# Nanobody mutations at the surface of YsnE

The target is the putative N-acetyltransferase YsnE from Rhodobacterales: MITVTPAAATDPEAVRLLDASQALMKQLYKPEENNFLSHAALSRPDIRFFLARSGDEVLGCGALQIKSGYGEIKSFYTDEAARGRGVGSALLTRIEDEARANALPILRLETGDALAAACRLYEARGYARCGAFGDYADNGVSVFMEKTLPPAQADAG

The starting binder is a nanobody (VHH) of 121 residues: QVQLVESGGGLVQAGGSLRLSCAASGFDFSDSAMHWYRQAPGKEREWVAAIAKIGDFTHYADSVKGRFTISRDNAKNTVYLQMNSLKPEDTAVYYCNVRLFSSSGRLENYWGQGTQVTVSS

The site centers on a target helix spanning R94 to N102 and the loop after it. From CDR3, binder F101 and L107 lie against the helix. CDR1 residues A33 and H35 meet target A103, while CDR2 residues F57 and H59 cover target P105. The binder's framework residues Y37, R45, W47 and W111 receive the target's tail, P151 to A154.

Numbering is sequential along each chain and follows no antibody scheme. All structures and binding outcomes are computational predictions, and none has been measured. Each round mutates the best design so far, called the parent, and is compared with it.

## 1. A52R

A52R, in CDR2, leaves the calculation indifferent. Alanine has no consistent contact, whereas arginine hydrogen-bonds to the backbone of target K67 and rests against target N102 and L104. The contacts do not explain why this brings no gain. The starting design remains the parent.

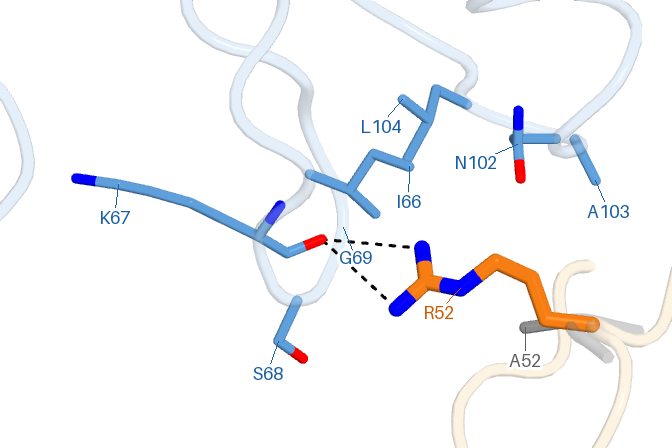
A52R near target K67, N102 and L104, with the old side chain gray, the new one orange and target residues blue. Here and below, any dashes link polar atoms that lie close in one sampled model; some don't hold up in repeat predictions, and the text doesn't count them.

## 2. N109S

The CDR3 mutation N109S is favored by the calculation. Asparagine has no regular partner on the target, and the smaller serine only grazes target D155, too little to account for the gain. This variant becomes the parent.

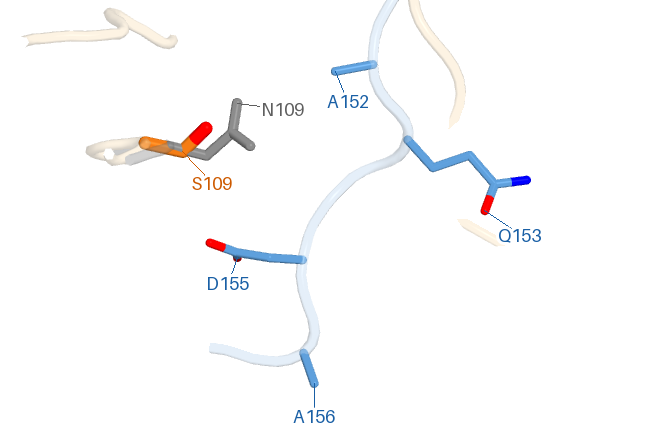
N109S beside target A152, Q153, D155 and A156.

## 3. L107T

L107T, also in CDR3, is strongly disfavored. In the parent, leucine lies against D97 and A101 of the target helix, but the variant cannot be placed reliably. A shorter, more polar side chain may fail to cover this surface. Leucine stays.

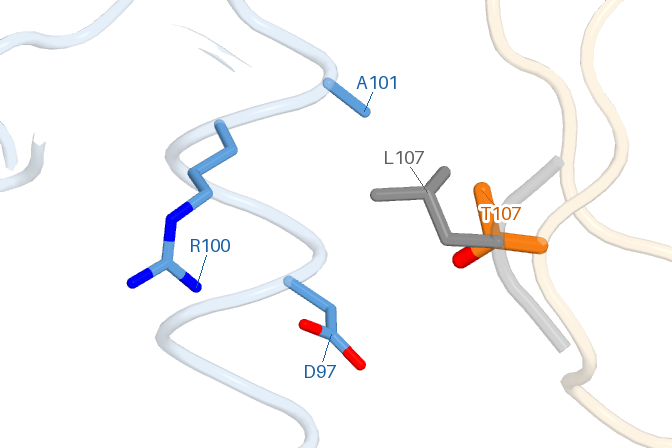
L107T with target D97, R100 and A101.

## 4. H35F, A52R and K53T

This round combines H35F in CDR1 with A52R and K53T in CDR2, and the calculation strongly favors the result. Phenylalanine keeps histidine's contact with target A103, offering its methyl group a less polar partner. Arginine again bonds to the backbone of target K67, now lying against target I66 and N102. Threonine makes no lasting contact, but removes a positive charge from beside target R48. Binder A33 loses target A103, and binder F101 loses target A101.

Since A52R alone is neutral in round 1, it may need the accompanying changes, but no single mutation can be credited. All three pass to the new parent.

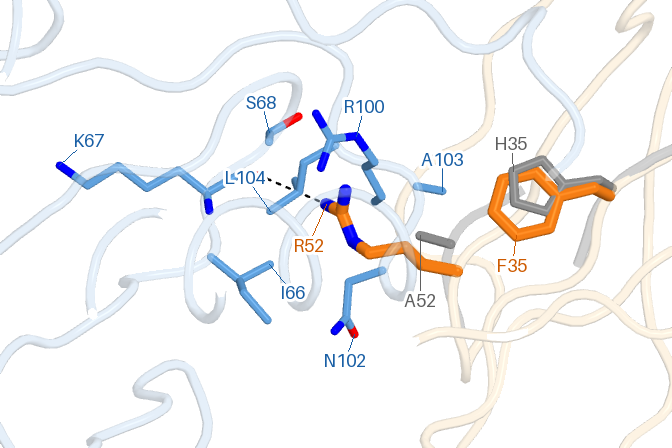
A52R and H35F with target I66, K67, N102 and A103.

## 5. S109N

S109N restores the original CDR3 residue and is neither favored nor disfavored. Both side chains merely brush target D155, and serine's earlier advantage seems to depend on the surrounding design. The parent keeps S109.

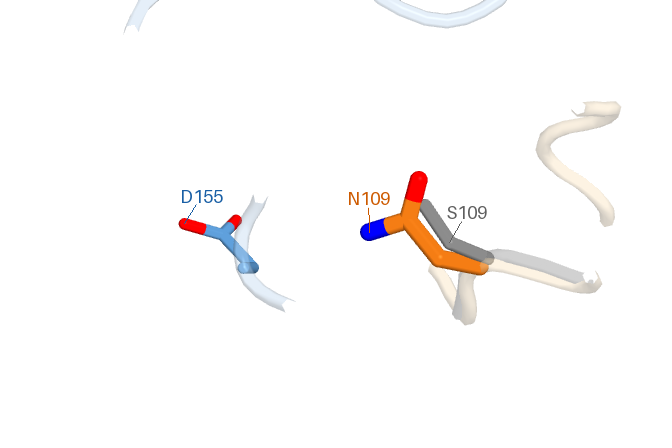
S109N next to target D155.

## 6. G55E

With G55E in CDR2, the design is favored over its parent. Glycine offers no stable contact, while glutamate reaches target I66 and K67, although it also approaches the negative charge of target D46. Binder R52 gains a hydrogen bond to the backbone of target N102, and the backbone of binder D56 gains one to target S68. These additions plausibly outweigh the repulsion. E55 is carried forward.

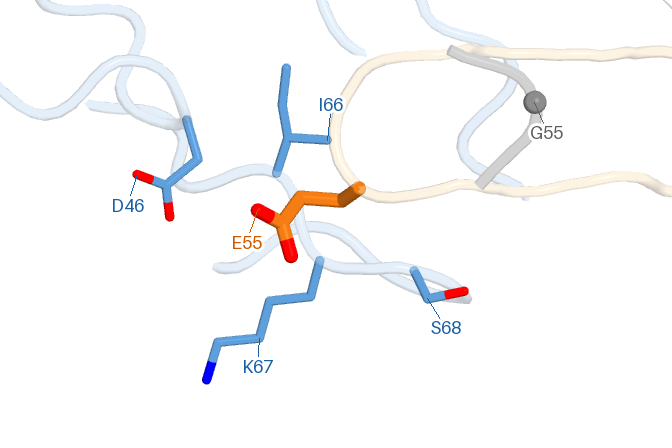
G55E near target D46, I66, K67 and S68, with the old binder laid onto the new pose.

## 7. F35Q

F35Q, in CDR1, is heavily disfavored by the calculation. Glutamine still touches target A103, and binder L107 gains target A101. However, binder R52 loses its bonds to the backbone of target S68 and N102, and binder E55 leaves target I66. The nonpolar ring may therefore help seat the neighboring CDR2 loop. F35 is retained.

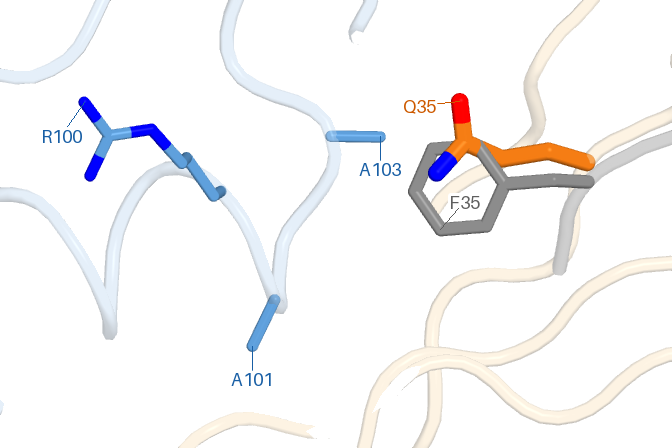
F35Q with target R100, A101 and A103.

## 8. R99M

For R99M in CDR3, the calculation shows no clear preference. Methionine preserves the contact with target A101 but gives up arginine's hydrogen bond to the backbone of target R100. That bond appears dispensable when a long, flexible side chain fills the position. The parent is unchanged.

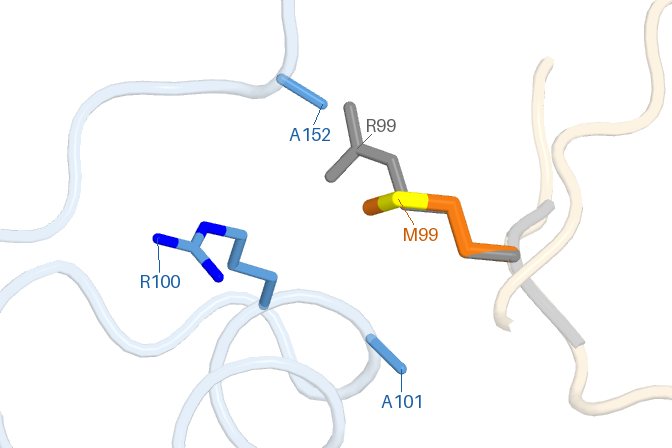
R99M with target R100, A101 and A152.

## 9. A50V, F57W and R99F

Together, A50V and F57W in CDR2 and R99F in CDR3 are strongly disfavored. In the parent, A50 just reaches target A103, F57 covers target S68, G69 and P105, and R99 engages target R100 and A101. No dependable complex emerges for the variant. Added bulk or rigidity may spoil the fit, though the responsible position is unknown. None of the mutations is kept.

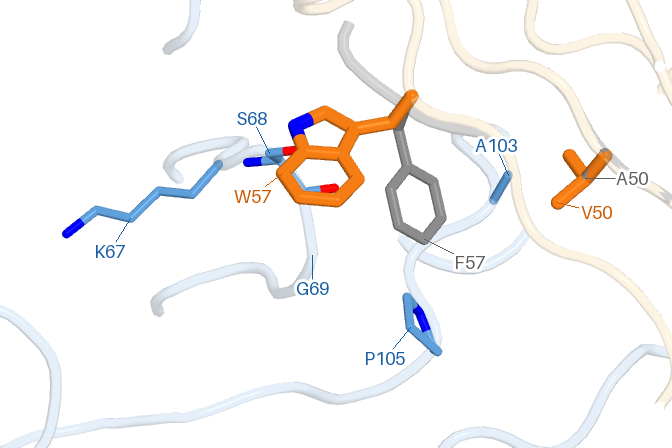
F57W and A50V near target S68, G69, A103 and P105, with the variant laid onto the parent's pose.

## 10. R52V

Shortening a CDR2 side chain through R52V is disfavored by a wide margin. Arginine lies along target I66 and N102 and bonds to the backbone of target K67, S68 and N102. Valine touches only target A103. Binder E55 trades target I66 for S68, and binder D56 loses its bond to target S68, suggesting that arginine also positions its neighbors. R52 stays.

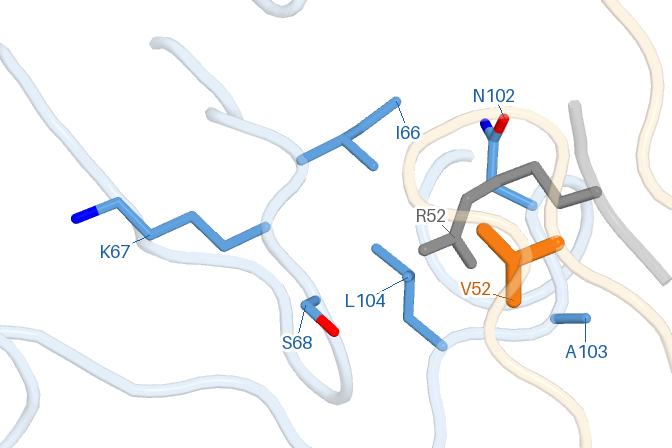
R52V among target I66, K67, S68, N102 and A103.

## 11. R52Y

R52Y puts an aromatic ring at the same position, and the calculation strongly disfavors it. Tyrosine still meets target I66 and N102 and hydrogen-bonds to the latter, but arginine's bonds to the target backbone disappear. Binder E55 also withdraws from target D46, I66 and K67. A hydroxyl apparently cannot replace the several donors of a guanidinium group, and the parent stands.

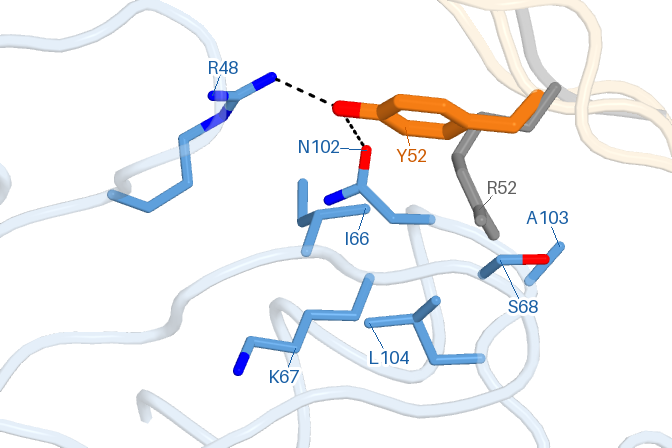
R52Y among target I66, K67, S68 and N102.

## 12. R99I

The CDR3 mutation R99I is sharply disfavored. Like methionine, isoleucine keeps target A101 and loses the bond to target R100, so the contacts do not explain their different outcomes. Branching close to the backbone may crowd this position or alter the loop. Arginine is retained.

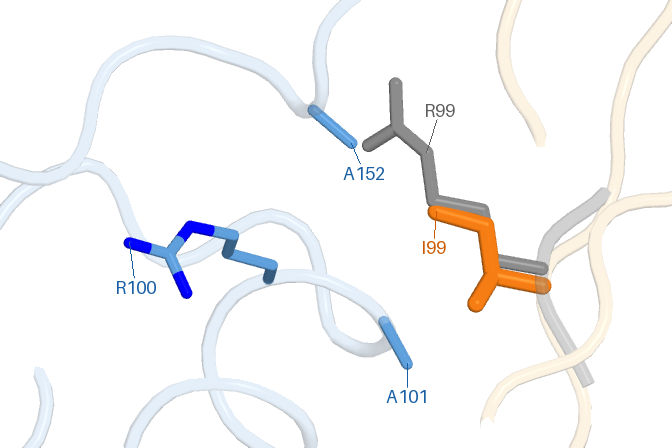
R99I with target R100, A101 and A152.

## 13. D31H, I54Q and F101L

D31H, I54Q and F101L alter CDR1, CDR2 and CDR3 respectively, and the set is strongly disfavored. The parent's D31 only skims target N102, as its I54 does target D46, R48 and I66. Its F101 lies across target R94, D97 and E98. The variant's placement is uncertain. Losing the ring from the helix is a plausible cause, but is not tested alone. All three mutations are dropped.

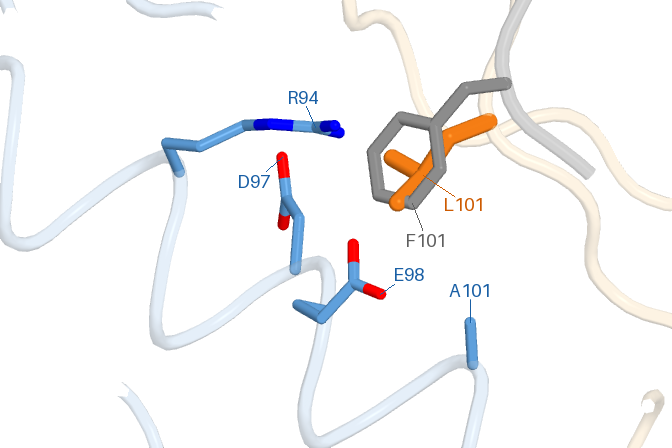
F101L with target R94, D97, E98 and A101.

## 14. R52L

R52L, in CDR2, is greatly disfavored by the calculation. The variant has no reliable arrangement on the target, so its contacts are unknown. Leucine's side chain cannot donate arginine's hydrogen bonds to the backbone of target K67, S68 and N102, a likely cause consistent with the valine and tyrosine results. The parent keeps R52.

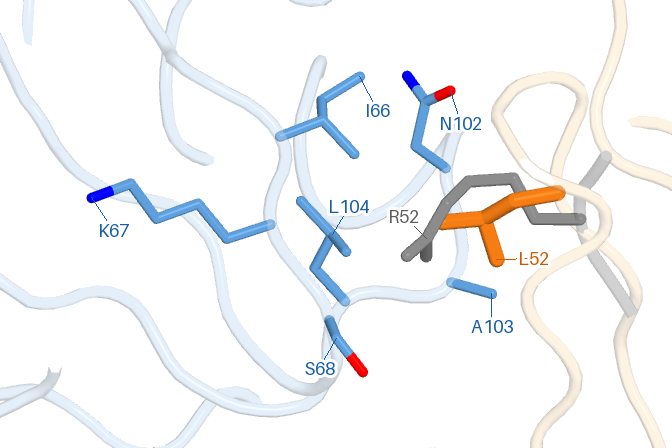
R52L among target I66, K67, S68 and N102.

## 15. F35H, F57Y and S102R

The combination of F35H in CDR1, F57Y in CDR2 and S102R in CDR3 is disfavored. Histidine keeps target A103, tyrosine keeps target S68, G69 and P105, and binder position 102 has no persistent contact either way. Elsewhere, binder H59 loses target P105 and binder R99 loses target R100 and A101, while binder L107 gains target A101. This suggests a shift in seating that cannot be assigned to one mutation. The variant is set aside.

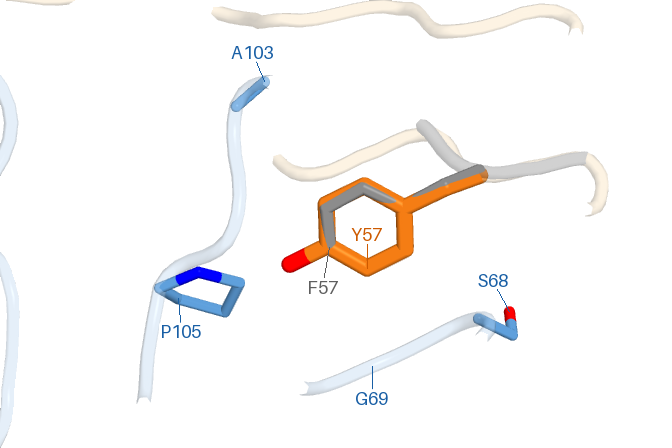
F57Y with target S68, G69, A103 and P105.

## The resulting design and the target's preferences

The best design comes from round 6. It carries H35F, A52R, K53T, G55E and N109S, has a confidently predicted interface, and is strongly favored over the start.

Its sequence is: QVQLVESGGGLVQAGGSLRLSCAASGFDFSDSAMFWYRQAPGKEREWVAAIRTIEDFTHYADSVKGRFTISRDNAKNTVYLQMNSLKPEDTAVYYCNVRLFSSSGRLESYWGQGTQVTVSS

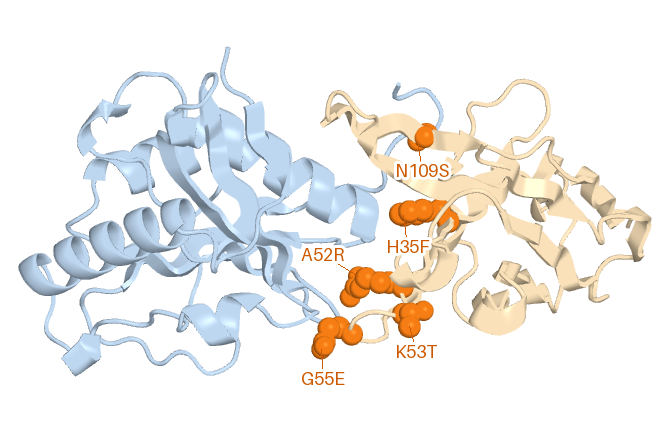
The final complex, with the target pale blue, the binder pale orange and side chains that differ from the start as orange spheres.

The predictions favor a binder that bridges the target's I66 to S68 segment and the helix end at N102. Arginine at binder position 52 supplies the reach and hydrogen-bond donors, supported by phenylalanine at 35 over target A103 and glutamate at 55 along target I66 and K67. An uncharged residue at 53 plausibly suits nearby target R48, though that mutation is never isolated.

Along the target helix, the predictions favor leucine at binder position 107 and a long, flexible arginine or methionine at 99. The best design also retains its aromatic F57 and F101 and the framework contacts with the target's tail, none tested individually. The substitutions to avoid are valine, leucine or tyrosine at 52, glutamine at 35, isoleucine at 99 and threonine at 107.